Mutating a minibinder against ribosomal RNA large subunit methyltransferase H

The starting design is a 90-residue minibinder that lays two helices and the acidic loop between them against ribosomal RNA large subunit methyltransferase H from Alphaproteobacteria.

Target sequence: MSDNRNSVKRVASITLVVGGKIKGSPEEVIIKNYQKRIKWPLKTIELKTSMVNPETVLEKTMQSAALWIALDENGENLNSVEFSSLVSHSLEQHTHIGFIIGIDTGIPKKISDKCYKKISFGRMTWPHLLARVLLIEQLYRAQQIMIGHPYHKA

Starting design: MSFLKEAIKALAEIDKEANKELIDELMDLAIDLALNSPDDDDDDVDFGDYLERLDFMEDRVETAELSKEEYREIAEEMAEIAEDLEELQQ

Predicted complex (target, then binder):
């Protein structure tokens, strides 16, 4: 690929592609509180659940980062240290990472096949906004693990 | 730059392939603006709405036999989106 994407003003080290909208929800307060404490640049694209063919937008967005992780209840269940290692190792290599979460119709197989990894937050089903809270909290926790902060004691 | 508006005026009303290319370019622009906005004005700008409208137009162009009037309607909506996105670049 010889396109000129390195000259684009891309400030995000982490990109989240999420289904649904956070504004006005109770989860907004929690998510924004954690987001302001995360030092890595983070950008979020909220997709409408009514989209007919979200795979085109997903494919285009996936060009913005080198490594994509889908949250899928059937994915690999990581503990917090394993998740932190995945994220911190990628960022230490200057890899921009992306997460796809909360697509109500499921992540299209074409898209999930392009992801580096599928992970889960356990085998339970989570509402999409609560799953987003869990992801943001784990990103903050991964940051704290990386710097040795006692926020994570186990 | 208003190249998208001018391109839309010149190409869109009856040319399926031109419509697909313009929709594709508008999607790229909307995604780029969403990812590169430095402040958190996401609450004031609904990029998801732009992407959904473009997604719907793309589906119509791909799957339906559109009349000249329907192509004109799509061209006008693309021009509206292009103007909005162009303003956000500034």
């Amino acid at each position: 690929m010889s396109d000129n994407r390195n000259s684009v003003k891309r400030v995000a080290s982490i990109t989240l592609v999420v289904g649904g909208k956070i504004k006005g929800s109770p989860e907004e307060v929690i998510i924004k509180n954690y987001q302001k404490r995360i030092k890595w640049p983070l950008k979020t694209i909220e997709l409408k659940t009514s989209m007919v063919n979200p795979e085109t937008v997903l494919e285009k967005t996936m060009q913005s980062a080198a490594l994509w992780i889908a949250l899928d209840e059937n994915g690999e269940n990581l503990n917090s240290v394993e998740f932190s290692s995945l994220v911190s190792h990628s960022l230490e290599q200057h890899t921009h990472i992306g997460f796809i979460i909360g697509i109500d119709t499921g992540i299209p197989k074409k898209i999930s096949d392009k992801c580096y990894k599928k992970i889960s937050f356990g085998r339970m089903t989570w509402p999409h906004l609560l799953a987003r809270v869990l992801l943001i909290e784990q990103l903050y926790r991964a940051q704290q693990i990386m710097i040795g902060h006692p926020y994570h004691k186990a | 730059m208003s190249f998208l508006k001018e391109a839309i005026k010149a190409l869109a009303e009856i040319d399926k392939e031109a419509n697909k290319e313009l929709i594709d370019e508008l999607m790229d622009l909307a995604i780029d603006l969403a990812l590169n906005s430095p402040d958190d004005d996401d609450d004031d700008v609904d990029f998801g709405d732009y992407l959904e409208r473009l997604d719907f137009m793309e589906d119509r162009v791909e799957t339906a036999e559109l009349s000249k009037e329907e192509y004109r309607e799509i061209a006008e909506e693309m021009a509206e989106i292009a103007e909005d996105l162009e303003e956000l670049q500034q």

On the binder's helix 2, Asp24 and Asp28 pair with target Lys60, while Met27, Ile31, Ala34 and Leu35 cover target Lys60, Thr61, Ile45 and Thr15. The binder's loop reaches target Lys21, Lys32, Lys43 and Lys48, and helix 3 lies along the target from Lys48 to Val57. All structures and binding changes described here are computed by a structure prediction model, not measured.

1. With p.Leu35Pro + p.Ser37Pro + p.Asp49Glu, computed binding goes down sharply, and no reliable placement is found. Binder Leu35 had covered target Thr15 and Ile45, and Ser37 had made a backbone hydrogen bond to target Lys43. Proline lacks an amide hydrogen and distorts helices, so either proline could be responsible.

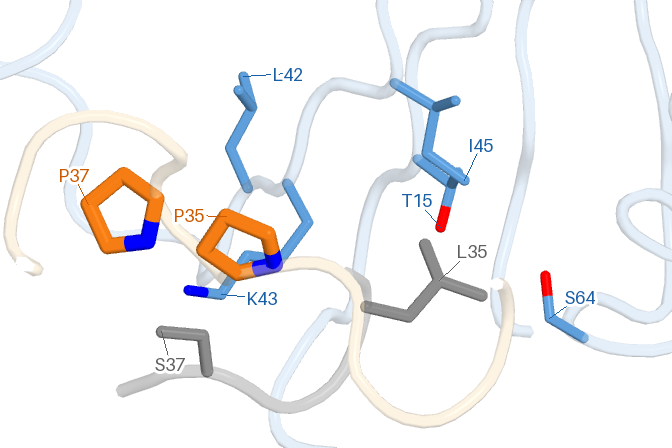
Binder p.Leu35Pro + p.Ser37Pro, overlaid on the earlier pose near target Thr15, Lys43 and Ile45, with old side chains gray, new ones orange and target residues blue. Only one of the repeated predictions is pictured each time, with dashes for its possible hydrogen bonds; the description keeps to bonds found in a majority of the models.

2. The mutation p.Asp32Ser sends computed binding far down, leaving the pose uncertain. Binder Asp32 has no persistent target contact, so the contacts do not explain the loss.

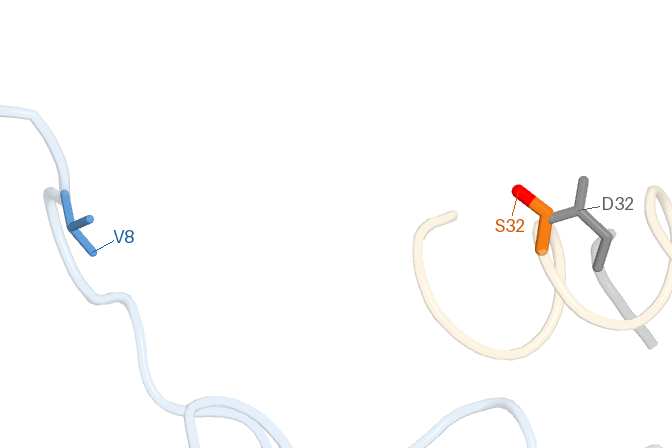
Binder p.Asp32Ser, with target Val8.

3. Computed binding goes down with p.Asp46Thr + p.Asp55Glu + p.Glu58Arg. Binder Thr46 touches target Lys21 but cannot keep the aspartate's salt bridges to target Lys21 and Lys48. Binder Glu55 loses the hydrogen bonds to the target backbone at Val52 and Asn53. These losses may outweigh the closer contact of binder Arg58 with target Thr56.

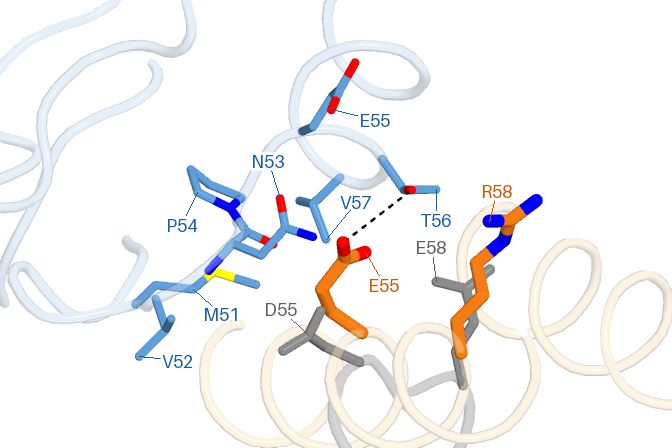
Binder p.Asp55Glu + p.Glu58Arg, beside target Met51 through Val57.

4. The design p.Leu51Ile + p.Glu58Leu + p.Asp59Trp takes computed binding down. Binder Ile51 adds target Leu47 to its contact with Val57, but the bulky Trp59 finds no partner beyond target Val52, and Leu58 leaves target Thr56. Elsewhere, binder Asp46 loses its salt bridge to target Lys48. No single cause stands out.

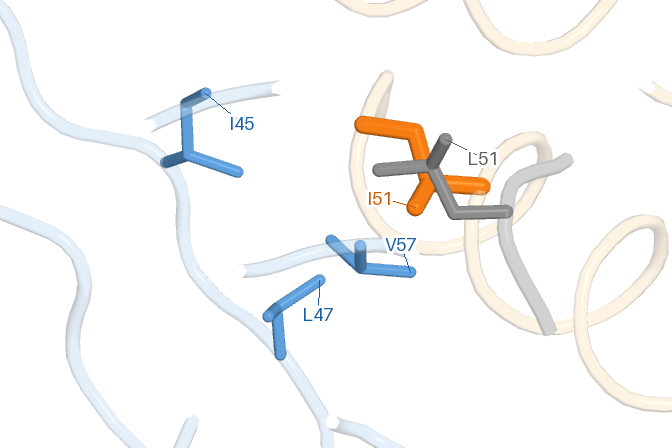
Binder p.Leu51Ile, with target Ile45, Leu47 and Val57.

5. With p.Asp39Phe, computed binding goes up, and this design becomes the running best. Binder Asp39 only grazed target Lys43, whereas Phe39 makes a backbone hydrogen bond to it. The ring has no evident partner, so the gain may come from a better loop conformation. Subsequent designs carry Phe39.

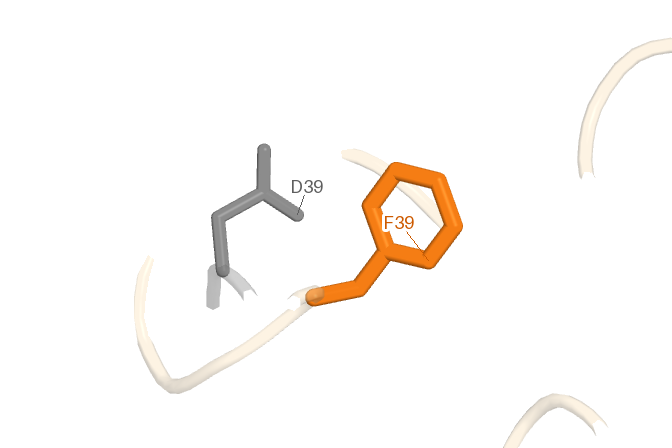
Binder p.Asp39Phe, with no target residue near enough to draw.

6. For p.Leu35Arg + p.Asp41Glu + p.Asp42Phe, computed binding goes down steeply and the binder cannot be placed with confidence. Both binder aspartates had only marginal contacts, near target Lys32. The likelier cause is the charge replacing binder Leu35 over target Thr15 and Ile45, although this design cannot separate the mutations.

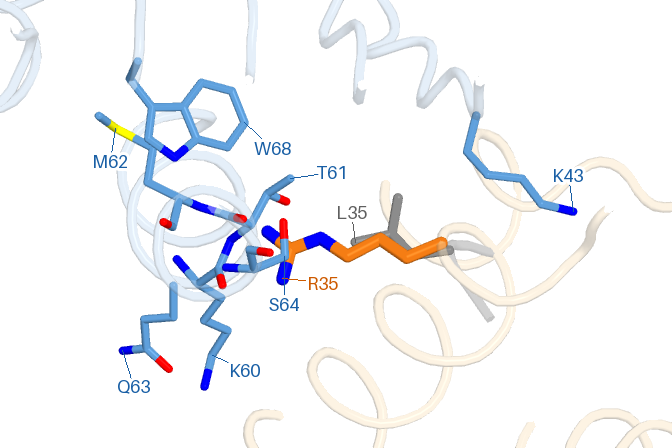
Binder p.Leu35Arg, overlaid on the earlier pose near target Lys43, Thr61 and Ser64.

7. Combining p.Leu35Tyr + p.Asp46Asn + p.Gly48Phe brings computed binding far down, with no dependable pose. Large rings replace binder Leu35, against target Ile45, and binder Gly48, which skims target Glu46 and Lys48. Crowding is plausible at either place, and binder Asn46 also lacks the charge that paired with target Lys48.

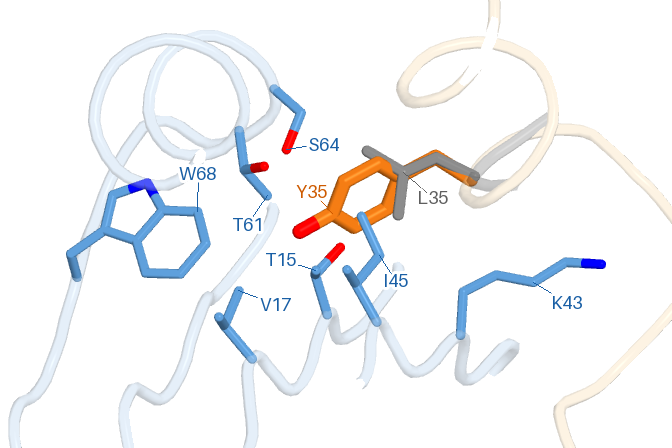
Binder p.Leu35Tyr, overlaid on the earlier pose near target Thr15, Ile45 and Thr61.

8. Under p.Asp41Lys + p.Glu58Thr + p.Asp59Asn, computed binding goes down. Binder Lys41 and Thr58 lose their predecessors' light contacts, while Asn59 stays against target Val52. Binder Asp28 also fits less closely against target Lys60. Each mutation makes the binder less negative, which may suit this lysine-rich surface poorly.

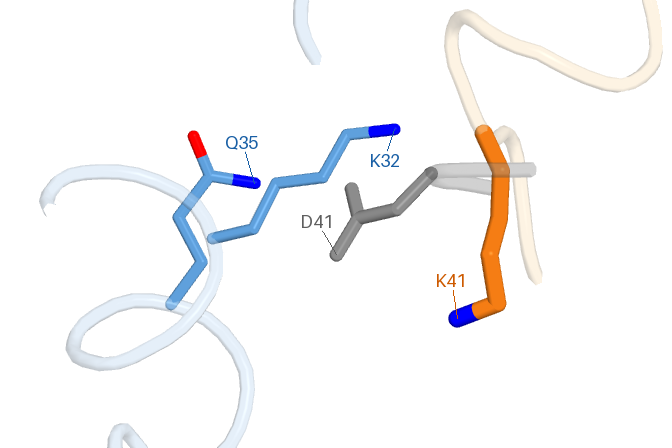
Binder p.Asp41Lys, with target Lys32 and Gln35.

9. The design p.Asp28Arg + p.Asp46Glu + p.Asp55Val drives computed binding down heavily and yields no trustworthy pose. Binder Arg28 puts a positive charge where a salt bridge to target Lys60 stood, making repulsion a reasonable suspect. Binder Val55 also lacks the carboxylate that can bond to the target backbone at Val52 and Asn53.

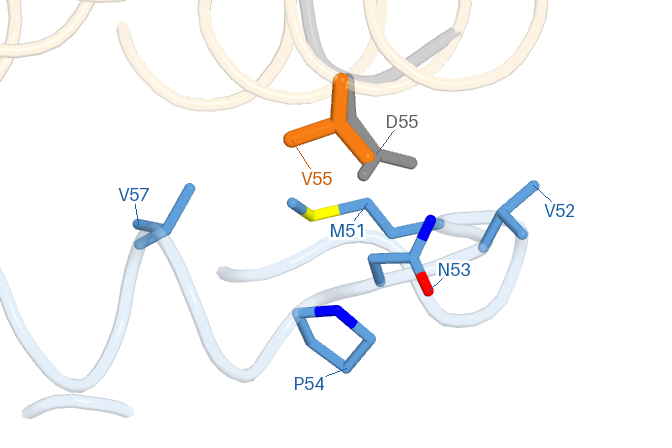
Binder p.Asp55Val, overlaid on the earlier pose near target Met51, Val52 and Asn53.

10. With p.Ile31Met + p.Asp42Asn + p.Asp59Ala, computed binding again goes far down and the placement is unresolved. Binder Ile31 had rested against target Lys60, and binder Asp59 against target Val52. Flexible methionine and short alanine may fill these places less well, but the cause remains open.

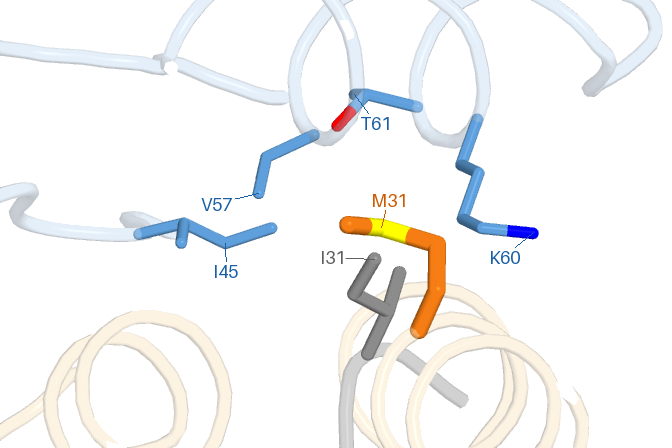
Binder p.Ile31Met, with target Ile45, Val57, Lys60 and Thr61.

11. Computed binding goes down for p.Ile31Val + p.Asp41Glu + p.Asp55Gly. In a shifted pose, binder Val31 touches target Lys60 and Thr61, and Glu41 reaches target Ile22 and Gln35. Binder Gly55, however, gives up the aspartate's contacts with target Met51 through Asn53, and glycine may also loosen helix 3.

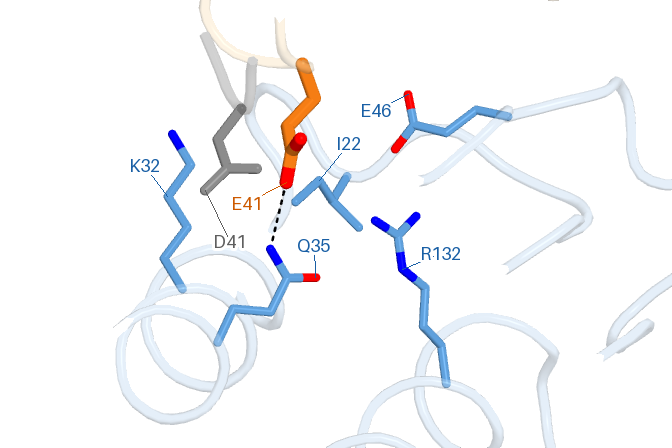
Binder p.Asp41Glu near target Ile22, Lys32 and Gln35, with the old binder overlaid on the new pose.

12. After p.Asp43Glu, computed binding is essentially unchanged, and the mutation is not kept. Binder Asp43 has no lasting contact in the running best. The longer glutamate forms a salt bridge with target Lys32 but also approaches target Glu28, so attraction and repulsion may cancel.

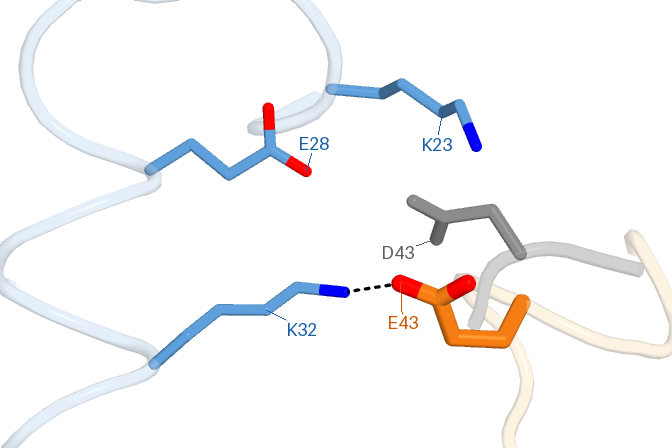
Binder p.Asp43Glu, with target Lys23, Glu28 and Lys32.

13. The combination p.Leu35Arg + p.Asp41Glu + p.Asp55Ala moves computed binding down. The pose shifts, and binder Arg35 leaves target Thr15 and Ile45 to hydrogen-bond with target Ser64 and His96. Binder Glu41 pairs with target Arg132, while Ala55 meets target Thr56 instead of Met51 through Asn53. The new contacts apparently fail to repay those lost.

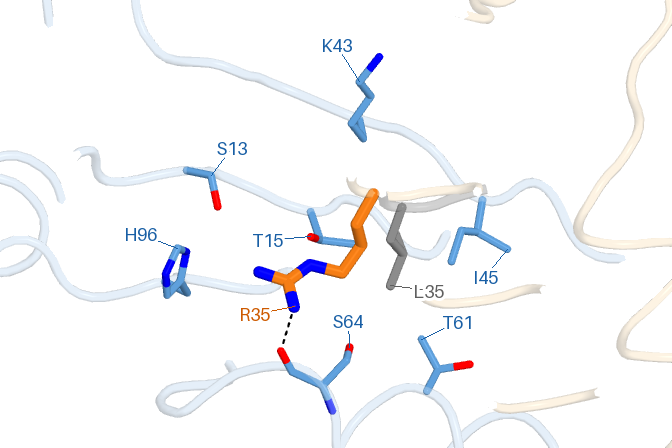
Binder p.Leu35Arg, with target Thr15, Ile45, Ser64 and His96.

14. On its own, p.Leu35Arg pushes computed binding far down, and no convincing pose remains. This mutation is therefore sufficient for a loss like that of design 6. The patch at target Thr15 and Ile45 appears to need a compact nonpolar partner, which a long, charged arginine is not.

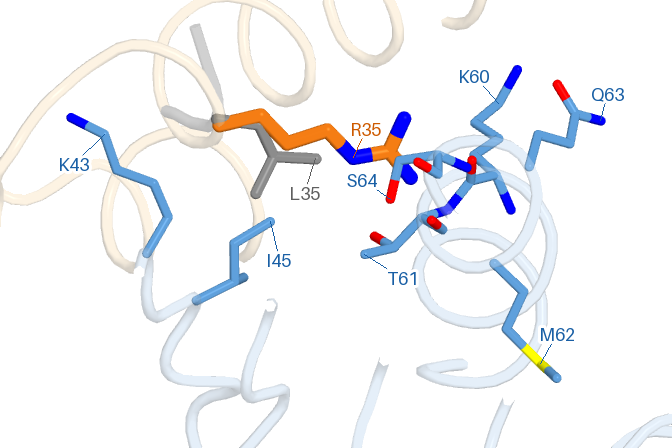
Binder p.Leu35Arg, overlaid on the earlier pose near target Lys43, Ile45 and Thr61.

15. With p.Asp24Asn + p.Glu58Arg + p.Asp59Asn, computed binding goes down. Binder Asn24 trades a salt bridge with target Lys60 for a neutral hydrogen bond, and Asn59 leaves target Val52. Binder Arg58 gains a hydrogen bond to target Thr56, but Asp46 loses target Lys48. As in design 8, reduced negative charge may contribute.

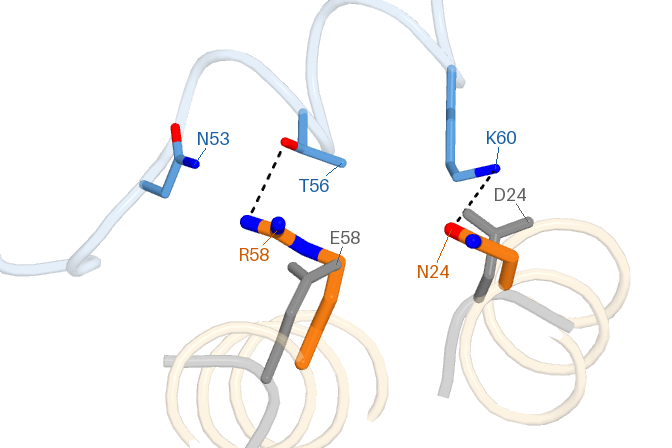
Binder p.Asp24Asn + p.Glu58Arg, with target Asn53, Thr56 and Lys60.

16. For p.Leu35Lys + p.Asp49Gly + p.Phe56Pro, computed binding goes down by a wide margin, with no secure placement. A charge again replaces binder Leu35, and the binder loses the ring that lay against target Ser50 and Val52. Glycine and proline could also destabilize helix 3.

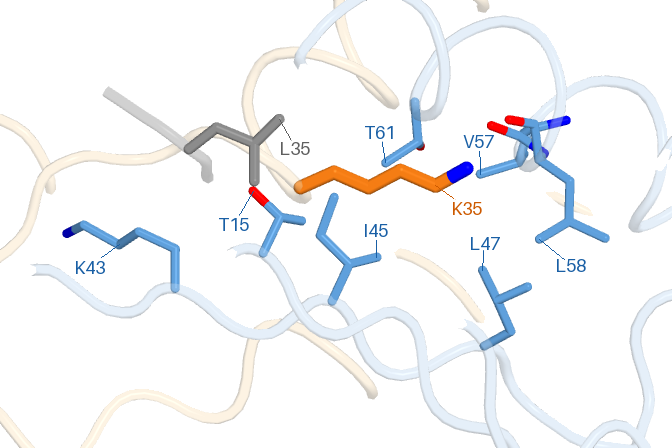
Binder p.Leu35Lys, overlaid on the earlier pose near target Thr15, Ile45 and Thr61.

17. The mutation p.Ala64Glu leaves computed binding about level and is not kept. Neither side chain at this binder loop position holds a target contact, which fits the lack of effect.

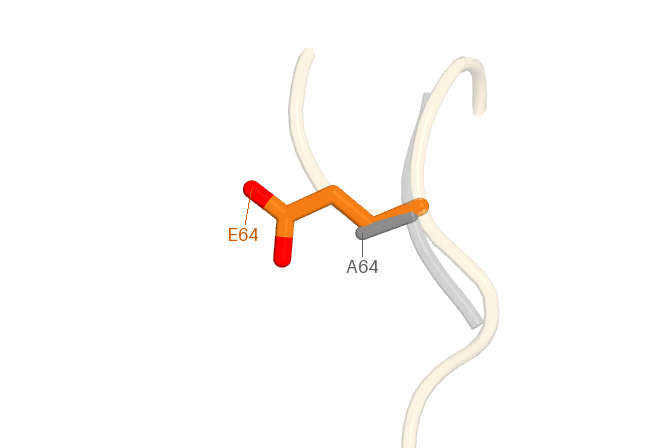
Binder p.Ala64Glu, with no target residue near enough to draw.

18. With p.Ser37Tyr + p.Asp42Phe + p.Asp55Ala, computed binding goes up, giving a new running best. Binder Asp42 only brushed target Lys32, whereas Phe42 nestles among target Ile22, Ile31, Lys32 and Gln35. Binder Tyr37 keeps the backbone hydrogen bond to target Lys43, and Asp41 gains hydrogen bonds to target Thr44. Binder Ala55 surrenders its predecessor's bonds to target Val52 and Asn53. Burial of the ring at position 42 is an attractive explanation, but no design isolates it, and it did not rescue design 6.

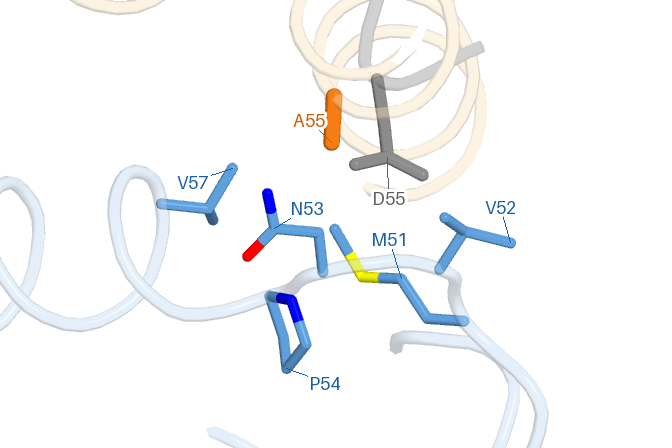
Binder p.Asp55Ala, with target Met51, Val52, Asn53 and Val57.

Design 18 is the best overall. It carries p.Ser37Tyr + p.Asp39Phe + p.Asp42Phe + p.Asp55Ala, its interface is confidently predicted, and its computed binding is far above that of the starting design.

Final design: MSFLKEAIKALAEIDKEANKELIDELMDLAIDLALNYPFDDFDDVDFGDYLERLAFMEDRVETAELSKEEYREIAEEMAEIAEDLEELQQ

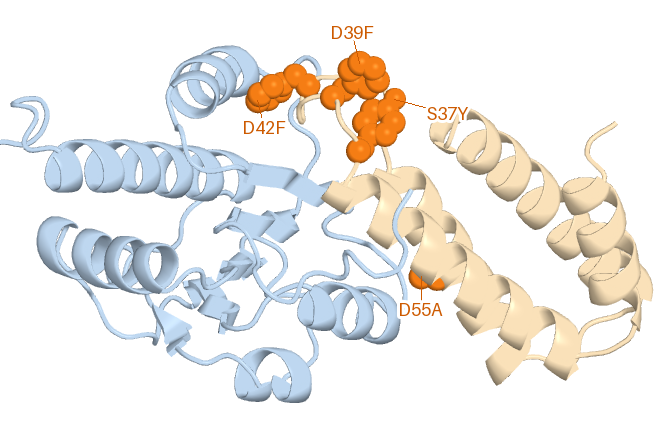
The final complex, with the target pale blue, the binder pale orange and side chains that differ from the start as orange spheres.

Against this target, the predictions favor nonpolar contacts bordered by acidic side chains. On binder helix 2, they favor leucine at 35 over target Thr15 and Ile45, supported by Ala34, with Met27 and Ile31 against the helix bearing target Lys60. Binder Asp24 and Asp28 supply that lysine's countercharges.

In the binder's loop, the favored arrangement has backbone hydrogen bonds from positions 37 and 39 to target Lys43, with Phe39 the only mutation shown to raise computed binding alone. It also places Asp41 beside target Thr44, a ring at 42 against target Ile22 and Ile31, and acids at 44 and 46 facing target Lys23 and Lys21. On helix 3, binder Leu51 covers target Ile45 and Val57, Glu52 pairs with target Lys21, Glu58 bonds to target Thr56, and Phe56 and Asp59 meet target Val52. Position 55 can be alanine, at least alongside the loop mutations.

The predictions weigh most clearly against arginine at binder position 35 and, for reasons the contacts do not reveal, serine at 32. With less certainty, since these mutations came in combinations, they also disfavor other replacements of binder Leu35, proline or glycine within the helices, and removal or reversal of the negative charges facing target Lys60.